# Tuning a minibinder against a PqqD family protein

The target is a PqqD family protein from Streptococcaceae, and the sequence used here may represent just one domain of it.

Target sequence: MFNKESKTRLKIIKQDNGAIVFDKDQGIYFQTNEVGVKILELLSKNKNEEDIVSTISDAYSIETDVAKQDVKDFIQSLKKGGI

Starting minibinder, 94 residues: NNLKKVESEELFYRHDPKKSAEENLEEVKKRVKELAEKLKKKKVRIRLLIIVELKREDYTLKEVIDLLRELKEIIRRILKGMIDGFWVIIRLKN

Structure prediction before any mutation:
Amino acid sequence: MFNKESKTRLKIIKQDNGAIVFDKDQGIYFQTNEVGVKILELLSKNKNEEDIVSTISDAYSIETDVAKQDVKDFIQSLKKGGI
Amino acid sequence: NNLKKVESEELFYRHDPKKSAEENLEEVKKRVKELAEKLKKKKVRIRLLIIVELKREDYTLKEVIDLLRELKEIIRRILKGMIDGFWVIIRLKN
């Protein structure tokens, strides 16, 4: 679903504790937190889910099972939103 | 949060051609608020996905960003510590 072409067209506007992310050409606009921005960055570097989970768990001191669920939910939400 | 049960909820709003641009924005906010109030009663952790499809020609970037911010605030205020995760995605369509 999410691919490198979609990632390179995304614009990010930083907000308080996160960002608004959008692709004006596709008409897609969404808001995410700092963790979500990091997940998007890792997806743009073609990291797989396991690598993303490990990176998020370490970077934010989040238990691995919690990070796994957060990453899974984020990616699923991107797919459901057509991103 | 010490709640262990998590429920996933989704809301899909599609542009209503019988409403003005402003009326569509107000209806989106109304429906999100109504959903949040309903979920508040469940006493579970909530994962929430909100997808809003609106007509591209009706809105500026600023209006879309403002809507994203307003919906986030509605959800945060009403559901507070119940949110396990939430997403708001706005799609502007031709």
């Amino acid at each position: 679903m999410f691919n490198k072409e979609s990632k390179t067209r995304l614009k990010i506007i930083k907000q308080d504790n996160g960002a608004i992310v959008f692709d004006k050409d596709q008409g897609i606009y969404f808001q995410t937190n700092e963790v979500g921005v990091k997940i998007l960055e890792l997806l743009s570097k073609n990291k797989n889910e396991e690598d993303i989970v490990s990176t998020i768990s370490d970077a934010y001191s989040i238990e691995t099972d919690v990070a796994k669920q957060d990453v899974k939910d984020f990616i699923q939400s991107l797919k459901k939103g057509g991103i | 949060n010490n709640l262990k049960k998590v429920e996933s909820e989704e809301l899909f709003y599609r542009h209503d051609p019988k409403k003005s641009a402003e009326e569509n924005l107000e209806e989106v906010k109304k429906r999100v608020k109504e959903l949040a109030e309903k979920l508040k009663k469940k006493k579970v952790r909530i994962r929430l996905l909100i997808i809003v499809e609106l007509k591209r020609e009706d809105y500026t970037l600023k209006e879309v960003i403002d809507l994203l911010r307003e919906l986030k605030e509605i959800i945060r205020r009403i559901l507070k510590g119940m949110i396990d995760g939430f997403w708001v995605i706005i799609r502007l369509k031709n």

The site combines the target's strands, which carry Y29 and F30, with a helical face that includes D70, D73, F74 and K80. The binder's third strand pairs with the target backbone at G27 and Y29, its second helix lies against the target's strands, and its first two strands meet the helical face.

All structures and outcomes here are computed predictions rather than measurements, so real binding may differ. Each mutant is built from and compared with the current lead, initially the starting design.

## The second helix and the pairing strand

In our computational screen, L68S is predicted to weaken binding greatly. Binder L68 rests against target Y29 and F30, and with serine there the model cannot place the binder reliably. A small polar side chain probably cannot cover this aromatic surface.

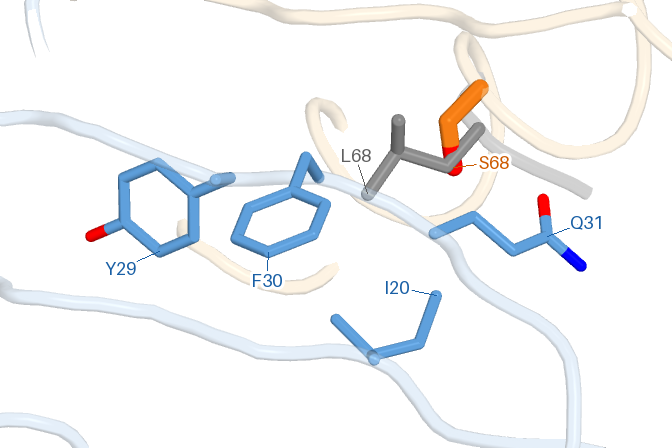
L68S beside target I20, Y29, F30 and Q31, with the old side chain gray, the new one orange and target residues blue. Only one of the repeated predictions is pictured each time, with dashes for its possible hydrogen bonds; some don't hold up in repeat predictions, and the text doesn't count them.

With L49Q/L68E, predicted binding weakens sharply. Binder L49, on the second strand, normally touches target K80, while L68 covers the aromatic pair. Again no dependable complex emerges. Burying glutamate's charge is plausibly costly, but the two mutations cannot be judged separately.

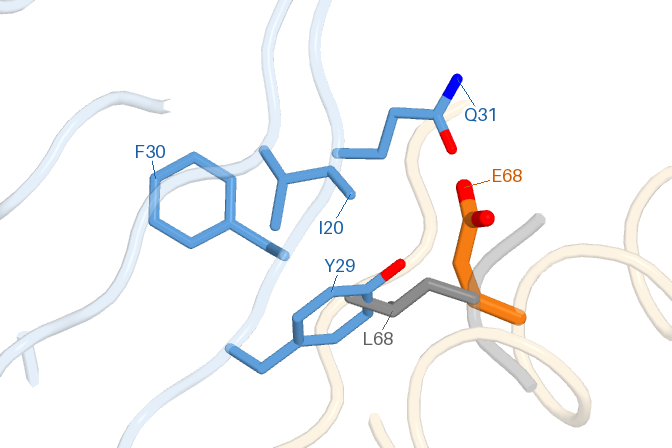
L68E with target I20, Y29, F30 and Q31.

What I90V/L92A does to modelled binding is leave it about as is, so the starting design remains the current lead. Both third-strand positions keep their backbone hydrogen bonds, to target Y29 and G27 respectively. A92 loses leucine's packing against Y29 while V90 picks some up, which may compensate.

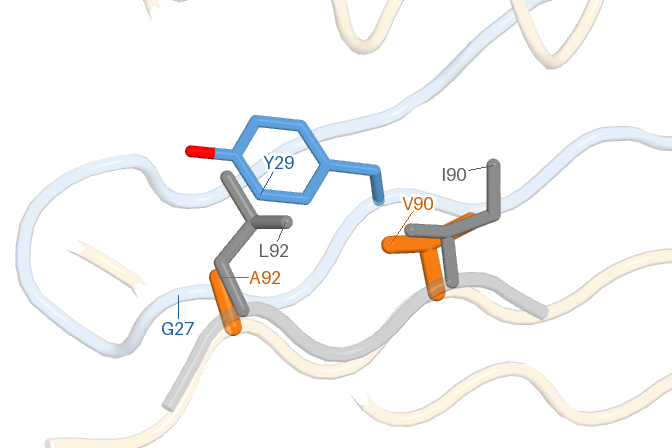
I90V/L92A alongside target G27 and Y29.

## Either side of the strand pair

G85W is predicted to strengthen binding, and this mutant becomes the current lead. Binder G85, on the third strand, has no consistent partner. Tryptophan lies against target D73, F74 and S77 and hydrogen-bonds to the backbone of D70. Its broad ring, which carries a hydrogen-bond donor, likely fills space that glycine leaves empty.

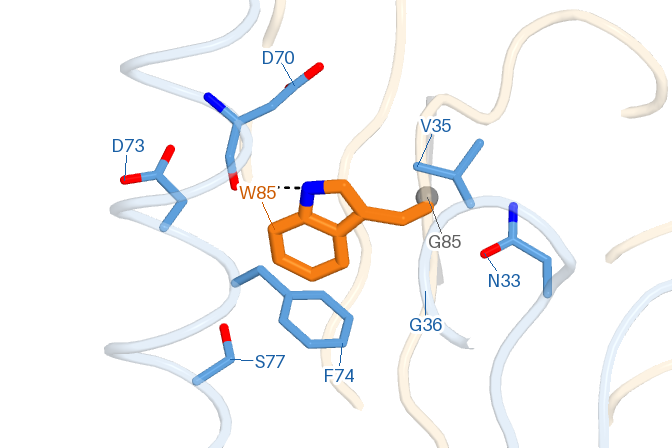
G85W near target D70, D73, F74 and S77, with the old binder laid onto the new pose.

With V64F, computed binding falls steeply. Binder V64, on the second helix, sits against target Y29, and the mutant yields no trustworthy bound arrangement. Both side chains are hydrophobic, so the likely problem is too little room for a ring.

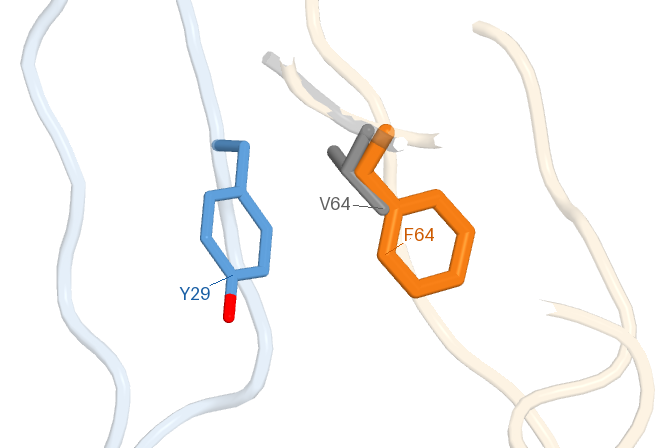
V64F next to target Y29.

What I65V does to predicted binding is weaken it severely. In the current lead, binder I65 reaches from the second helix to target I13, I20 and F22, whereas valine only grazes I20. Binder L68 also loses a backbone hydrogen bond to target Q31. This patch seems to need isoleucine's extra reach.

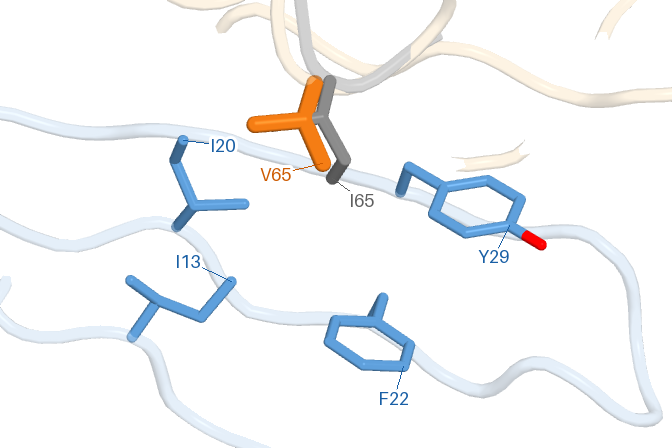
I65V facing target I13, I20 and F22.

In the screen, W85R is predicted to weaken binding. Arginine still touches target D73 but gives up F74, S77 and the hydrogen bond to D70's backbone. Despite the nearby acids, aromatic packing appears more useful here than positive charge.

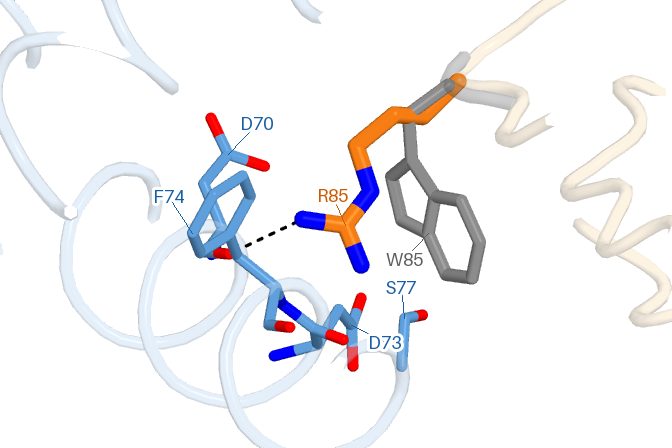
W85R with target D70, D73, F74 and S77, the old binder overlaid on the new pose.

## The polar rim and the loops

With R47K/K72H, modelled binding holds roughly steady, and neither mutation is kept. On the binder's second strand, K47 preserves arginine's salt bridges to target D70 and D73, though not its contacts with V66 and Q69. On the second helix, H72 trades lysine's hydrogen bonds to target Q15 and N17 for one to Q31. The retained charge pairing may explain the tolerance.

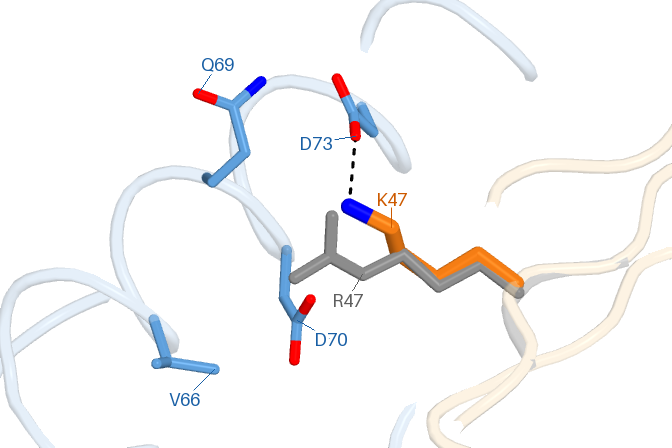
R47K among target V66, Q69, D70 and D73.

The expected effect of R45F/R56P is to weaken binding greatly. Binder R45, on the second strand, only brushes target V66 and D70, while loop residue R56 hydrogen-bonds to the backbone of target K24. Neither replacement holds a contact, and binder L61 and I65 both lose target F22. Proline may distort the loop and shift the following helix, although its effect is not isolated.

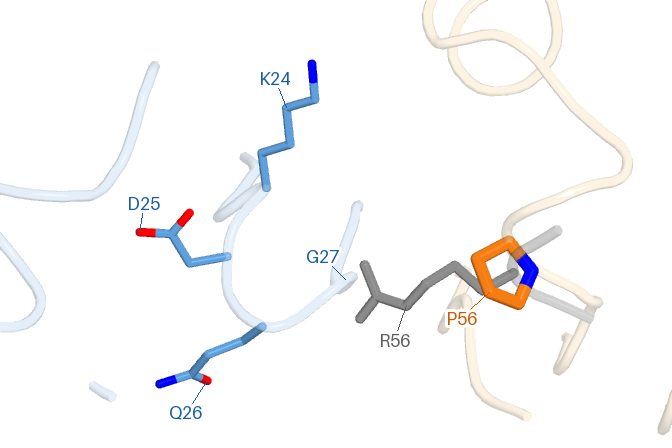
R56P near target K24, D25, Q26 and G27.

R45L/K72R is predicted to leave binding essentially unchanged, and the current lead stays. Binder L45 makes no lasting contact, but arginine had little to lose there. R72 replaces lysine's hydrogen bonds with a salt bridge to target D16 and lies against Q15 and Q31. This rim seems to accept several polar arrangements.

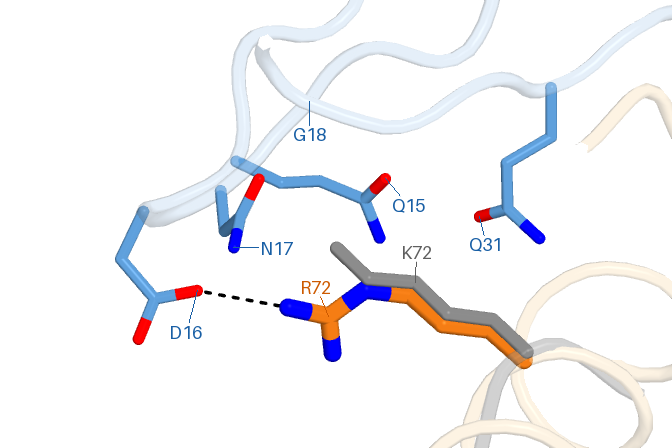
K72R beside target Q15, D16, N17 and Q31.

With L61P/D84R, predicted binding improves greatly, and both mutations enter the current lead. Binder loop residue D84 sits close to the like-charged target D70; arginine forms a salt bridge with it and also touches target I62. On the second helix, P61 keeps leucine's contact with target Y29 and exchanges F22 for K24. Turning repulsion into attraction is a plausible explanation, but the gain belongs to the pair.

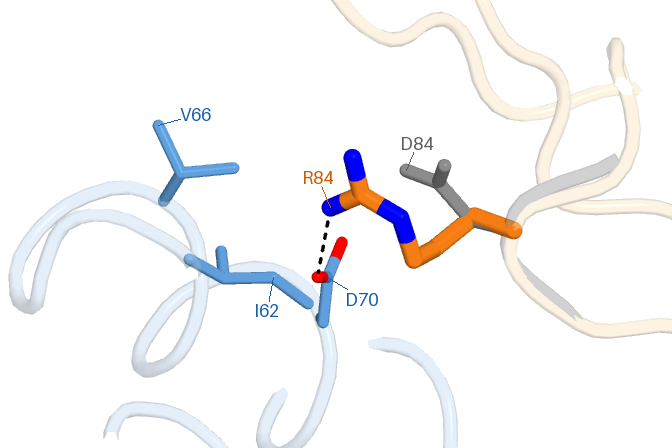
D84R with target I62, V66 and D70.

## Along the third strand and its neighboring helix

What W87L does to computed binding is strengthen it, so it is carried forward. Binder W87 contacts target F30, T32, L40, F74 and L78, where strands and helices meet. Leucine keeps F30, F74 and L78, drops the others and adds S77. The smaller side chain may fit this hydrophobic junction more comfortably, though the contacts alone do not explain the gain.

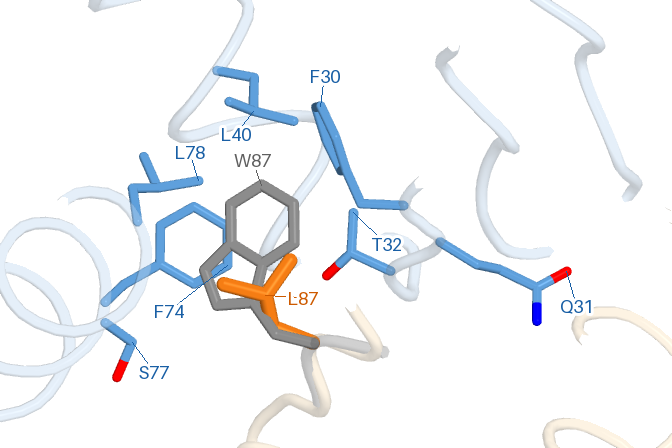
W87L amid target F30, T32, L40, F74, S77 and L78.

In the screen, P61M/V88H is predicted to make little difference to binding, and it is not adopted. Binder M61 touches target F22 and Y29, as leucine did, and releases K24. H88 keeps valine's backbone pairing with target Q31. The result suggests that proline is not essential at position 61.

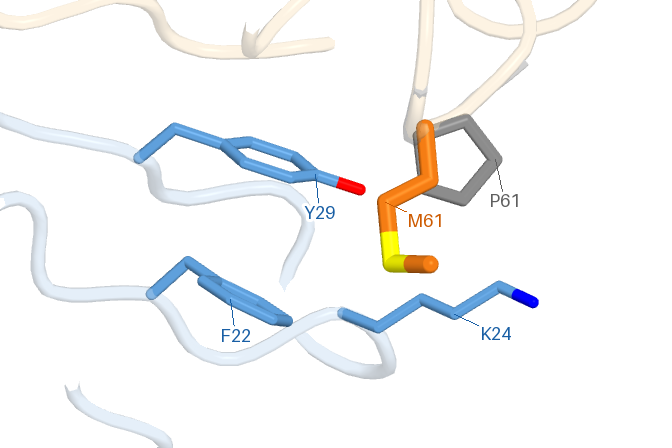
P61M near target F22, K24 and Y29.

With I65P/L92M, modelled binding weakens. Binder M92 retains leucine's contacts with target G27 and Y29, but P65 loses I13, F22 and Y29, and binder P61 also loses its packing. Proline lacks isoleucine's reach and can disrupt a helix, making it the likelier cause, though it is not tested alone.

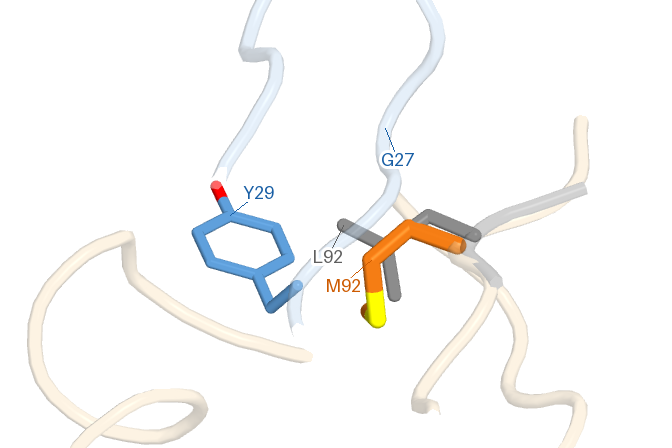
L92M alongside target G27 and Y29.

What I90V/R91I does to predicted binding is leave it much the same, so the current lead stands. Binder V90 maintains the backbone pairing with target Y29. I91 rests against target G81 instead of hydrogen-bonding to its backbone as arginine does, apparently an even trade.

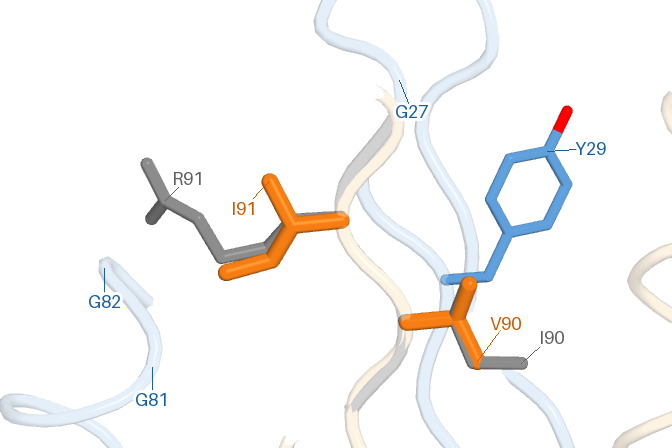
I90V/R91I with target G27, Y29, G81 and G82.

F86R/I90V is predicted to leave binding about level and is not kept. Binder F86 lies across target Q31, T32 and N33. Arginine keeps the packing against N33 and adds hydrogen bonds to N17, Q31 and N33, while V90 still pairs with target Y29. On this polar surface, hydrogen bonds may substitute for ring packing.

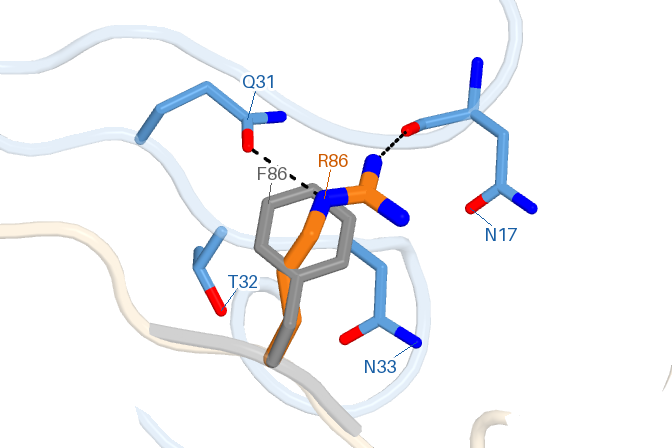
F86R beside target N17, Q31, T32 and N33.

## The interface as a whole

The best design in the series carries L61P/D84R/G85W/W87L. It is predicted to bind far better than the start, with a confidently modelled interface.

Final sequence: NNLKKVESEELFYRHDPKKSAEENLEEVKKRVKELAEKLKKKKVRIRLLIIVELKREDYTPKEVIDLLRELKEIIRRILKGMIRWFLVIIRLKN

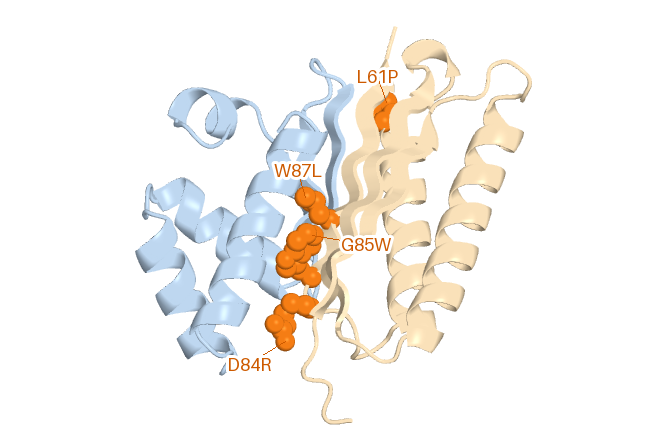
The final complex, with the target pale blue, the binder pale orange and side chains that differ from the start as orange spheres.

The predictions favor a binder strand whose positions 88, 90 and 92 pair with the backbone of target Q31, Y29 and G27, with some freedom in their side chains. Beside it, they favor closely fitted aliphatic residues, V64, I65 and L68, over the target patch around I20, F22, Y29 and F30.

Toward the target's helical face, the preferred binder residues are tryptophan at 85 and leucine at 87, with positive charges at 47 and 84 near target D70. The evidence for those charges comes from paired mutations. Binder positions 61, 72, 86 and 91 appear more forgiving.

The predictions argue against a polar residue at binder position 68, a bulky ring at 64, a shorter side chain at 65, and glycine or arginine at 85. Proline at 56 or 65 and an acid at 84 also look unfavorable, though each is assessed only alongside another mutation.